Scientist: The target is the hypervirulence associated protein TUDOR domain-containing protein from the Enterobacter cloacae complex: MEFKKGDVVTWSSQAAGSWKTKTGVITEVWEYKKQTRYTVKVDPKEGSTAKPKFYYPRTSALQKVS

The starting antibody Fv, numbered sequentially along each chain, is: VH: QVQLQQSGAEVKKPGSSVKVSCKASGGIFSNYTISWVRQAPGQGLEWMGGIETALDITNYAQKFQGRVTITADESTSTAYMELSSLRSEDTAVYYCAQGESMDTEKIYWGKGTLVTVSS VL: SYVLTQPPSASGTPGQRVAISCSGSNSNLEYYDLHWYQQLPGAAPKLLIYSDDERASGVPDRFSGSNSGTSASLAISRLQSEDEADYYCAAYHQRNFLLVFGGGTKVTVL

Modelled complex:
């Protein structure tokens, strides 16, 4: 399964002792040690002054939303 | 819930090596990052390096490059840190800390392993 | 190499607000996840704040974190005597797999 820049993706991970689901936009596709990696930008909640966060999930964890 | 069990305290002579283990239980080991952080008496926290366990991707702090080797064994869910050419200033508590490779929170810390380097 | 700078100490009286700054050797904290750790005397560090502003399980809401992209801060409101500890910021660059600790801030409750 491959994704491209602009794809909206979702994945789940364990954070602070609980499973959390994240949704973001792929901003970069790159390769590291022959593995395809993705940069996923997650914007803060509406109304927040927090900065966007960047994540690097593996392909196998991702599901395309749109 | 992840638990990290570290090997016991060690007393070493200058010039020797030490290998500290960190066994993880709970979760999926191949999703982990394991970092090694030390703290000399009365001093702050110092990151030594880490490993992304599934891909054996390592990185080391420049200060320790050439003296530290970090490895992981998926079959036993255990990470290792080996520090060579020990000096007295390497006396410290050595912690392993686990994050998840898809998220980078260092949420679980081992209890630490005291390594004493003395003649 | 990237360096995080914290004040070496901070103090307040019970009930006050204390804030601890954390700044990098350049203004590029935007691409780092900021964590804060509390270390009580004689104990291993404990995760307090992760992902800039998320409290770890069991951490009281009087602890809050922020990262504007140019600097980060930990705030302790309604300061209590048990908050007397060392506090470390840490910056994690996931892509490069780099973790950096600040020098620590000793918080004294007067």
């Amino acid at each position: 399964m491959e994704f491209k820049k602009g794809d909206v993706v979702t994945w789940s991970s364990q954070a602070a002792g609980s499973w959390k689901t994240k949704t973001g936009v792929i901003t970069e596709v790159w390769e590291y040690k022959k593995q395809t990696r993705y940069t996923v930008k997650v914007d803060p909640k509406e109304g927040s002054t927090a900065k966007p966060k960047f994540y690097y999930p593996r392909t196998s964890a991702l599901q395309k939303v749109s | 819930q992840v638990q990290l069990q570290q090997s016991g305290a060690e007393v070493k002579k200058p010039g020797s090596s030490v290998k500290v283990s960190c066994k993880a239980s709970g979760g999926i080991f191949s999703n982990y990052t394991i970092s090694w952080v030390r703290q000399a008496p009365g001093q702050g926290l110092e990151w030594m390096g880490g490993i992304e366990t599934a891909l054996d991707i390592t990185n080391y702090a420049q200060k320790f490059q050439g003296r530290v080797t970090i490895t992981a064994d998926e079959s036993t869910s255990t990470a290792y840190m080996e520090l060579s050419s020990l000096r007295s200033e390497d006396t410290a508590v050595y912690y392993c800390a686990q994050g998840e490779s898809m998220d980078t929170e260092k949420i679980y810390w081992g209890k630490g392993t005291l390594v004493t380097v003395s003649s | 190499s990237y360096v995080l700078t914290q004040p070496p100490s901070a103090s307040g009286t019970p009930g006050q607000r204390v804030a601890i700054s954390c700044s990098g050797s350049n203004s590029n904290l935007e691409y780092y996840d900021l964590h804060w750790y509390q270390q009580l005397p004689g104990a291993a560090p404990k995760l307090l704040i992760y992902s800039d502003d998320e409290r770890a399980s069991g951490v009281p809401d009087r602890f809050s974190g922020s990262n504007s992209g140019t600097s980060a801060s930990l705030a302790i409101s309604r300061l209590q005597s048990e908050d007397e500890a060392d506090y470390y910021c840490a910056a994690y660059h996931q892509r490069n797999f780099l973790l950096v600790f600040g020098g620590g801030t000793k918080v004294t409750v007067l």

Colleague: Every structure and outcome here is a computed prediction, not a measurement.

Scientist: Light aspartate 33, in CDR-L1, only grazes target Lys53. Would changing it to asparagine hurt the binder's grip?

Colleague: No, predicted binding improves greatly, making this the incumbent. Asn33 rests against target Lys53 and hydrogen-bonds to the backbone of target Phe54. Its amide can donate a hydrogen bond where aspartate cannot, which probably secures the loop against this strand.

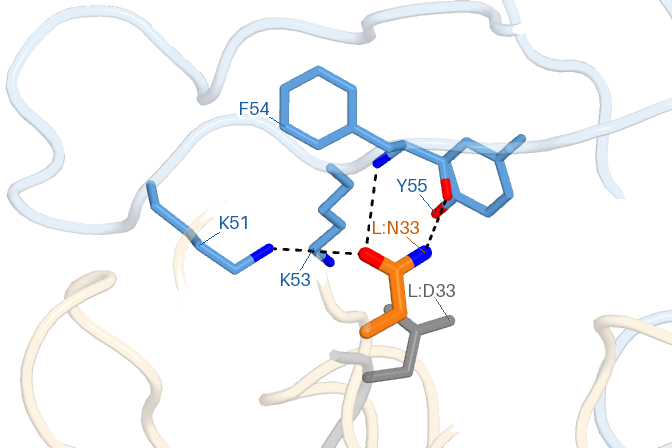
Light aspartate 33 to asparagine beside target Lys53 and Phe54, with the old side chain gray, the new orange and target residues blue. Throughout, dashed lines are the polar contacts of just the one model drawn; only those that persist from model to model count as bonds in the text.

Scientist: Heavy Leu55 touches target Gln35, and light Tyr31 touches target Phe54. Does heavy leucine 55 to valine, with light tyrosine 31 to proline and asparagine 33 to valine, tighten or loosen the complex?

Colleague: It loosens the modelled complex. Heavy Val55 still reaches target Gln35, but neither new light residue holds a contact, and neighbouring backbone bonds to target Lys51 disappear. Disruption of CDR-L1 seems likely.

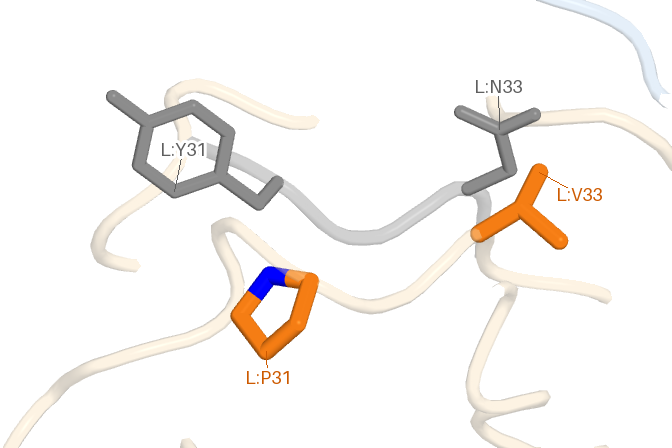
Light asparagine 33 to valine and tyrosine 31 to proline, with the old binder overlaid on the new pose.

Scientist: Now heavy aspartate 103 to tyrosine, with light aspartate 52 to glutamine and phenylalanine 97 to methionine. The originals respectively bond to target Tyr56's backbone, pair with target Lys51, and lie against target Trp30, Tyr32, Arg37 and Tyr56. Does this retain, exceed or fall short of the incumbent's binding?

Colleague: It falls short in the prediction. Heavy Tyr103 merely brushes target Tyr32, light Gln52 loses the salt bridge, and light Met97 keeps only target Tyr32. Lost charge pairing and aromatic packing could both matter.

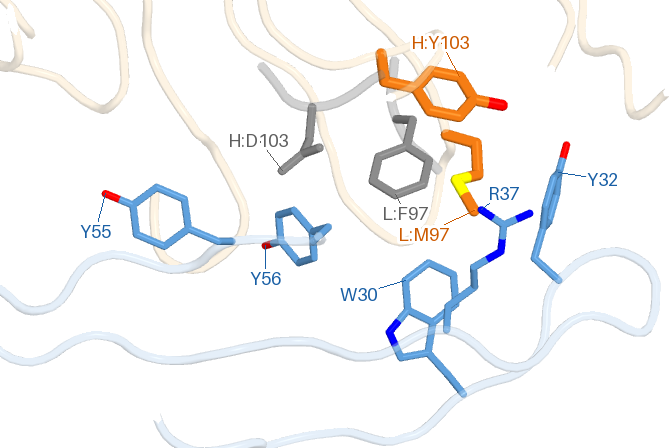
Light phenylalanine 97 to methionine and heavy aspartate 103 to tyrosine, near target Trp30, Tyr32 and Tyr56.

Scientist: Light Glu54 and Arg95 form salt bridges with target Lys53 and Glu28, respectively. What's the effect of glutamate 54 to aspartate with arginine 95 to lysine?

Colleague: Neutral, as predicted, so the incumbent stays. Both bridges survive, and light Lys95 touches target Trp30. Charge apparently matters more here than exact shape.

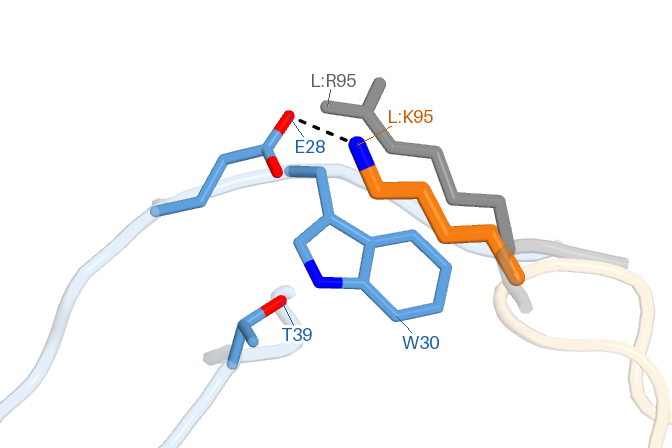
Light arginine 95 to lysine near target Glu28 and Trp30.

Scientist: What's the verdict on heavy serine 101 to valine and methionine 102 to valine? Neither CDR-H3 residue has a steady contact in the incumbent.

Colleague: Favourable: predicted binding improves, and both carry forward. Val101 meets target Arg58, while Val102 settles against target Trp11 and Pro57. Heavy Asp103 also regains a salt bridge with target Lys22. Compact, branched side chains may steady the loop against this nonpolar patch.

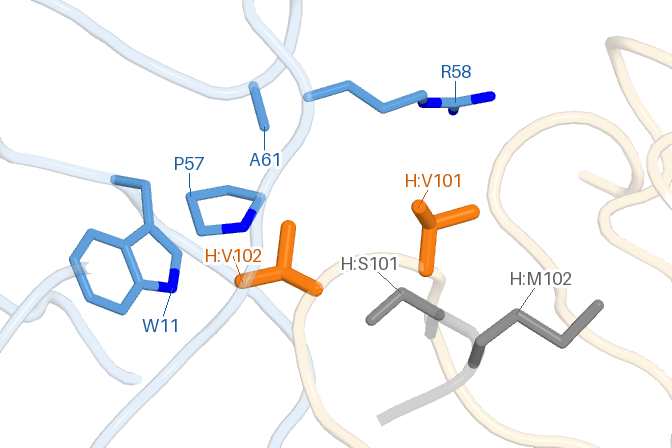
Heavy serine 101 to valine and methionine 102 to valine near target Trp11, Pro57 and Arg58, with the old binder overlaid on the new pose.

Scientist: In CDR-H2, heavy Ile57 touches target Tyr32, Lys33 and Gln35, and heavy Asn59 hydrogen-bonds to that tyrosine. Is isoleucine 57 to tryptophan with asparagine 59 to glycine beneficial, detrimental or neutral?

Colleague: Detrimental to predicted binding. Trp57 hydrogen-bonds to target Tyr32 but gives up the other contacts, and Gly59 offers none. Heavy Thr58 loses its backbone bond to target Lys33, suggesting a poorer loop fit.

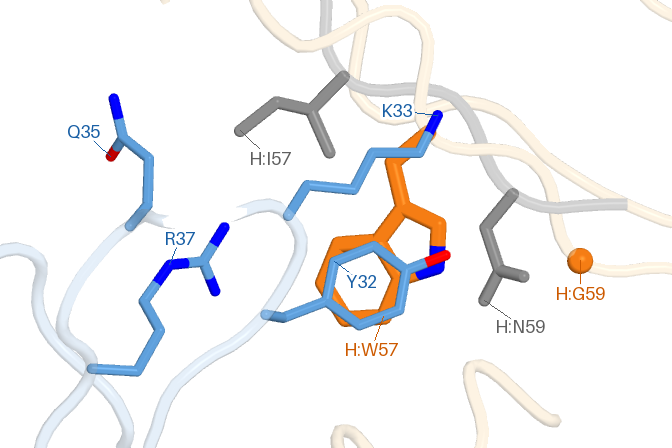
Heavy isoleucine 57 to tryptophan and asparagine 59 to glycine, near target Tyr32, Lys33 and Gln35.

Scientist: Heavy Glu52 pairs with target Arg37 and Arg58. Would heavy glutamate 52 to tyrosine hurt, alongside light asparagine 33 to phenylalanine and arginine 95 to alanine, which hold target Phe54 and Glu28?

Colleague: Yes, predicted binding weakens sharply. No reliable pose emerges, so new contacts are unknown. Removing polar anchors from both chains at once is a plausible cause.

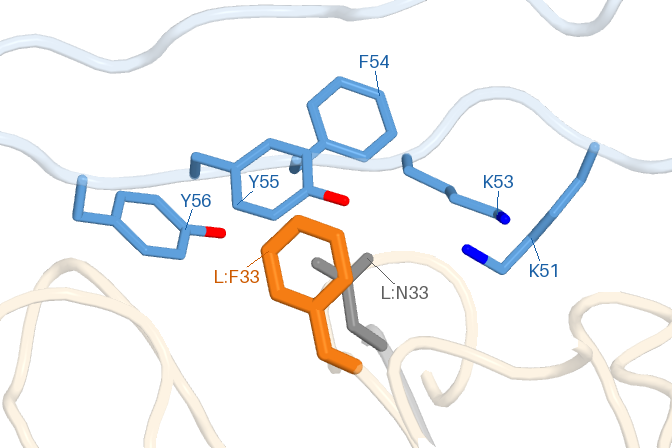
Light asparagine 33 to phenylalanine, overlaid on the earlier pose near target Lys53 and Phe54.

Scientist: Heavy Ile107 covers target Ala15 and Ala16, while light Tyr32's backbone bonds to target Lys51. Do heavy isoleucine 107 to glutamate and light tyrosine 32 to leucine tighten or loosen things?

Colleague: They loosen the modelled complex. Light Leu32 keeps the backbone bond, but heavy Glu107 loses touch. A carboxylate probably suits those alanines poorly, though the light change may contribute.

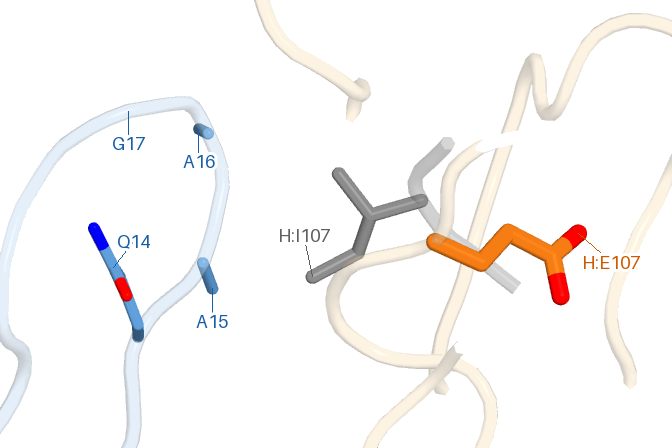
Heavy isoleucine 107 to glutamate near target Ala15 and Ala16.

Scientist: Next come heavy glutamate 100 to asparagine and light asparagine 33 to leucine, aspartate 52 to glutamine and asparagine 96 to isoleucine. The originals bond to target Gln14, Phe54, Lys51 and Tyr32, respectively. How does this compare with the incumbent?

Colleague: Its predicted binding falls far short. Light Ile96 keeps its backbone bond, but heavy Asn100 only skims target Ser13 and Gln14, and light Leu33 and Gln52 disengage. The polar losses probably add up.

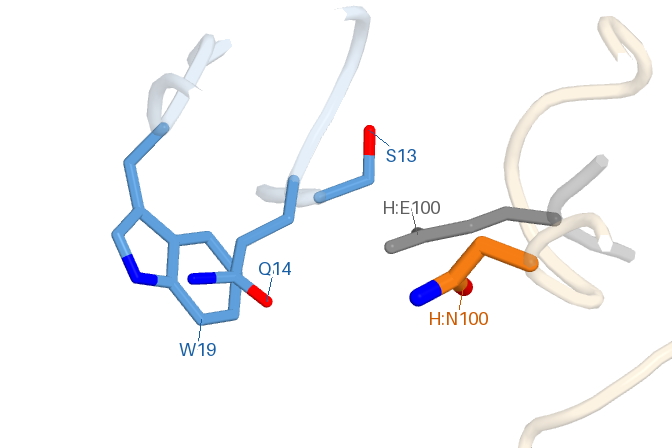
Heavy glutamate 100 to asparagine near target Ser13 and Gln14.

Scientist: What does light arginine 95 to lysine do alone? The arginine pairs with target Glu28 and leans on Trp30.

Colleague: Neutral in the model, leaving the incumbent in place. Lysine preserves both interactions, presumably because it also offers a positive charge on a long, flexible chain.

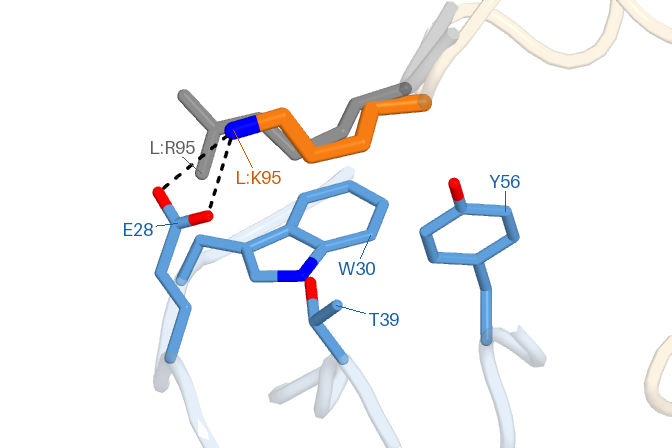
Light arginine 95 to lysine beside target Glu28, Trp30 and Tyr56.

Scientist: What's the verdict on heavy glutamate 105 to phenylalanine, with light tyrosine 32 to aspartate, glutamine 94 to isoleucine and asparagine 96 to leucine? In order, the originals bond to target Ala16, bond to Lys51, graze Tyr56 and bond to Tyr32.

Colleague: Unfavourable, with much weaker predicted binding. Heavy Phe105 touches target Ala15 but loses the hydrogen bond, and light Leu96 disengages. Light Asp32 keeps its backbone bond, and Ile94 meets target Trp30 and Tyr56. The added packing apparently cannot replace the lost bonds.

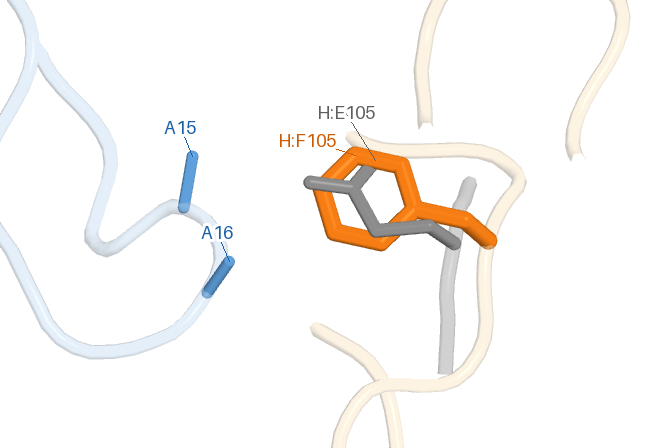
Heavy glutamate 105 to phenylalanine near target Ala15 and Ala16.

Scientist: Light Ser57 just brushes target Ala16. Choose a label for serine 57 to alanine: beneficial, detrimental or neutral.

Colleague: Neutral for predicted binding, and not carried forward. Alanine makes no lasting contact, suggesting the serine contributes little.

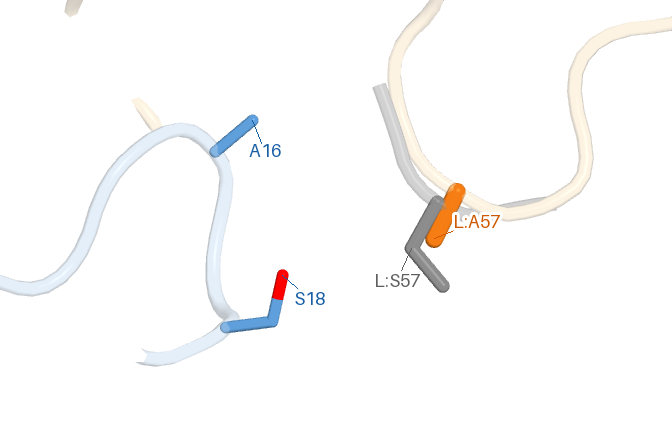
Light serine 57 to alanine near target Ala16 and Ser18.

Scientist: Would heavy leucine 55 to tyrosine and isoleucine 107 to tyrosine hurt, with light glutamine 94 to alanine and arginine 95 to lysine? Heavy Leu55 touches target Gln35 and Arg58, and heavy Ile107 the alanines. Light Gln94 grazes target Tyr56, and light Arg95 holds target Glu28.

Colleague: No, predicted binding improves, giving a new incumbent. Heavy Tyr55 lies against target Arg58, and heavy Tyr107 covers target Ala16 and Gly17. The light contacts hardly change. Broad rings may suit arginine's flat face and that small-residue loop, though neither tyrosine is tested alone.

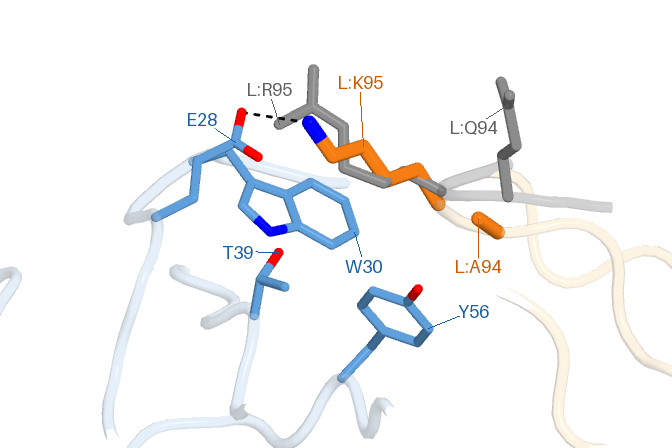
Light arginine 95 to lysine and glutamine 94 to alanine, near target Glu28, Trp30 and Tyr56.

Scientist: Take heavy asparagine 31 to aspartate, with light leucine 34 to valine and alanine 56 to proline. None has a steady target contact beforehand. Tighter or looser?

Colleague: Tighter in the model, and this becomes the incumbent. Heavy Asp31 forms a salt bridge with target Arg58, light Pro56 meets target Ala16, and light Val34 stays out of contact. Either new interaction could explain the gain.

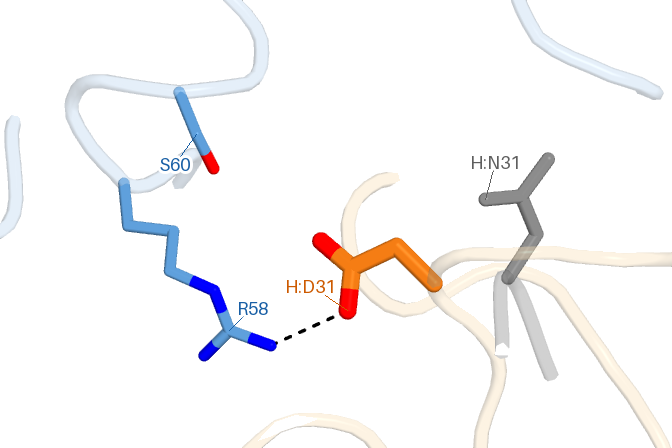
Heavy asparagine 31 to aspartate near target Arg58 and Ser60.

Scientist: Heavy Glu105 bonds to target Ala16's backbone, while light Glu30 and Asp52 hold target Lys51. Does heavy glutamate 105 to proline, with light glutamate 30 to asparagine and aspartate 52 to leucine, retain, exceed or fall short of the incumbent's binding?

Colleague: It falls far short in the prediction. All the replacements lose contact, and heavy Glu52 loses its bridge to target Arg58. Stripping acids from a binder facing so many basic residues is probably costly.

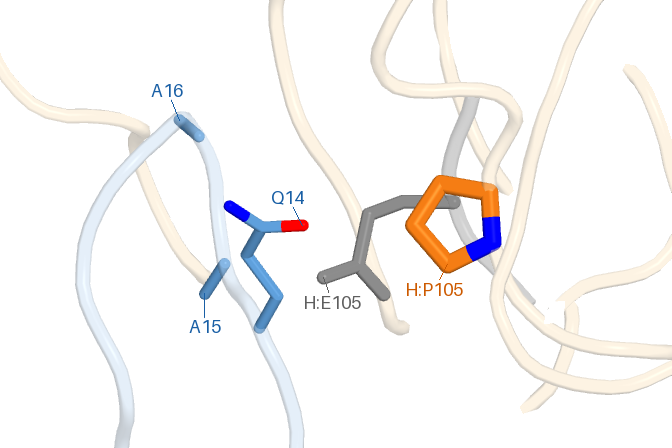
Heavy glutamate 105 to proline near target Gln14, Ala15 and Ala16.

Scientist: Light Ser51 makes a backbone bond to target Lys53, and light Asp53 pairs with its charge. What about serine 51 to leucine with aspartate 53 to leucine?

Colleague: Negative, strongly so in the model. Leu51 touches target Lys53 and Tyr55, but Leu53 makes only glancing contact, and both polar interactions vanish. Nonpolar side chains likely leave the lysine's charge poorly satisfied.

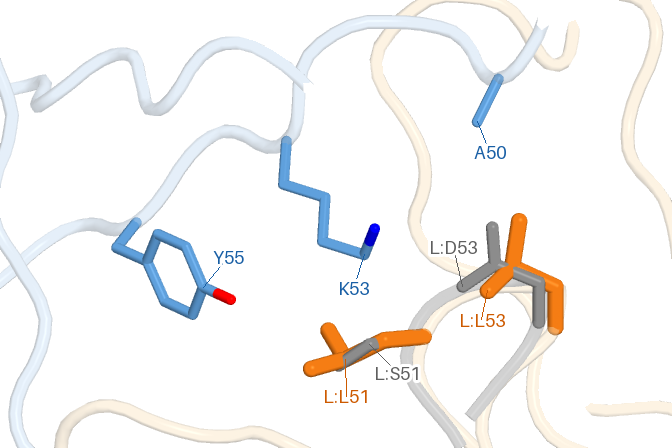
Light serine 51 to leucine and aspartate 53 to leucine, near target Ala50, Lys53 and Tyr55.

Scientist: And the verdict on heavy tyrosine 55 to asparagine, with light serine 51 to tyrosine, aspartate 52 to glutamate and lysine 95 to arginine? The originals contact target Arg58, Lys53, Lys51 and Glu28, respectively.

Colleague: Unfavourable, with far weaker predicted binding. The light positions keep their polar bonds, and light Tyr51 reaches target Tyr55. Heavy Asn55 abandons target Arg58, and heavy Val102 leaves target Trp11 and Pro57. The missing heavy ring or extra bulk at light 51 may shift the fit.

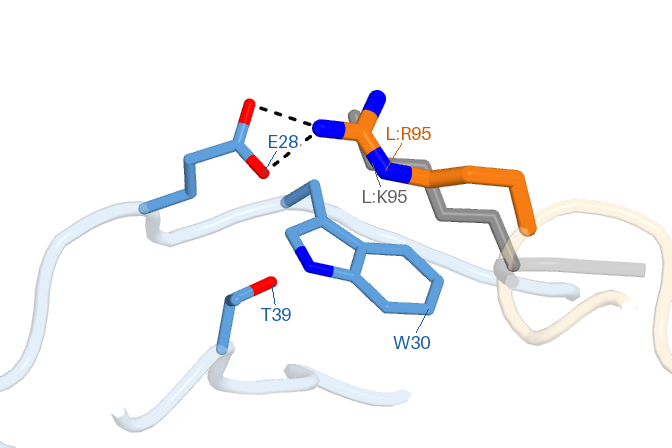
Light lysine 95 to arginine near target Glu28 and Trp30.

Scientist: Which design is best overall?

Colleague: The incumbent that brings in heavy Asp31, light Val34 and light Pro56. It is predicted to bind far better than the start, with a confidently modelled interface: VH: QVQLQQSGAEVKKPGSSVKVSCKASGGIFSDYTISWVRQAPGQGLEWMGGIETAYDITNYAQKFQGRVTITADESTSTAYMELSSLRSEDTAVYYCAQGEVVDTEKYYWGKGTLVTVSS VL: SYVLTQPPSASGTPGQRVAISCSGSNSNLEYYNVHWYQQLPGAAPKLLIYSDDERPSGVPDRFSGSNSGTSASLAISRLQSEDEADYYCAAYHAKNFLLVFGGGTKVTVL

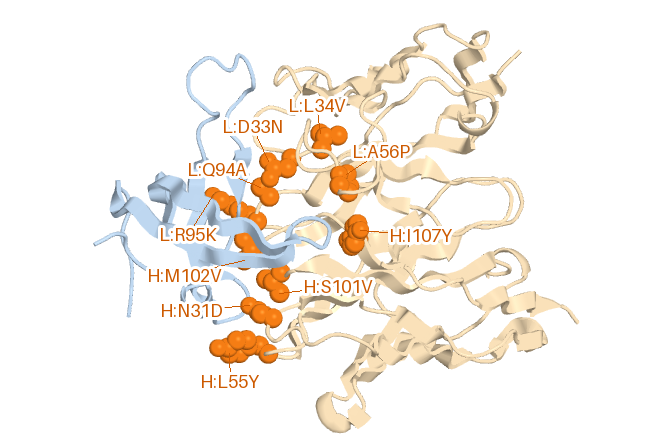
The final complex, with the target pale blue, the binder pale orange and changed side chains as orange spheres.

Scientist: So what does this target want?

Colleague: The predictions favour acids facing its basic residues: heavy Asp31 and Glu52 at target Arg58, heavy Asp103 at target Lys22, and light positions 52 to 54 at target Lys51 and Lys53. Either lysine or arginine at light 95 suits target Glu28. The clearest single gain is light Asn33, bonding to target Phe54's backbone, while heavy Glu100 and Glu105 hold the backbone at target Gln14 and Ala16.

For packing, they favour valine at heavy 102 against target Trp11 and Pro57, tyrosines at heavy 55 and 107, and light Phe97 against target Trp30 and Tyr32. They disfavour trading polar anchors for hydrophobic residues, enlarging light Ser51, or putting an acid at heavy 107, though those warnings all come from combined changes.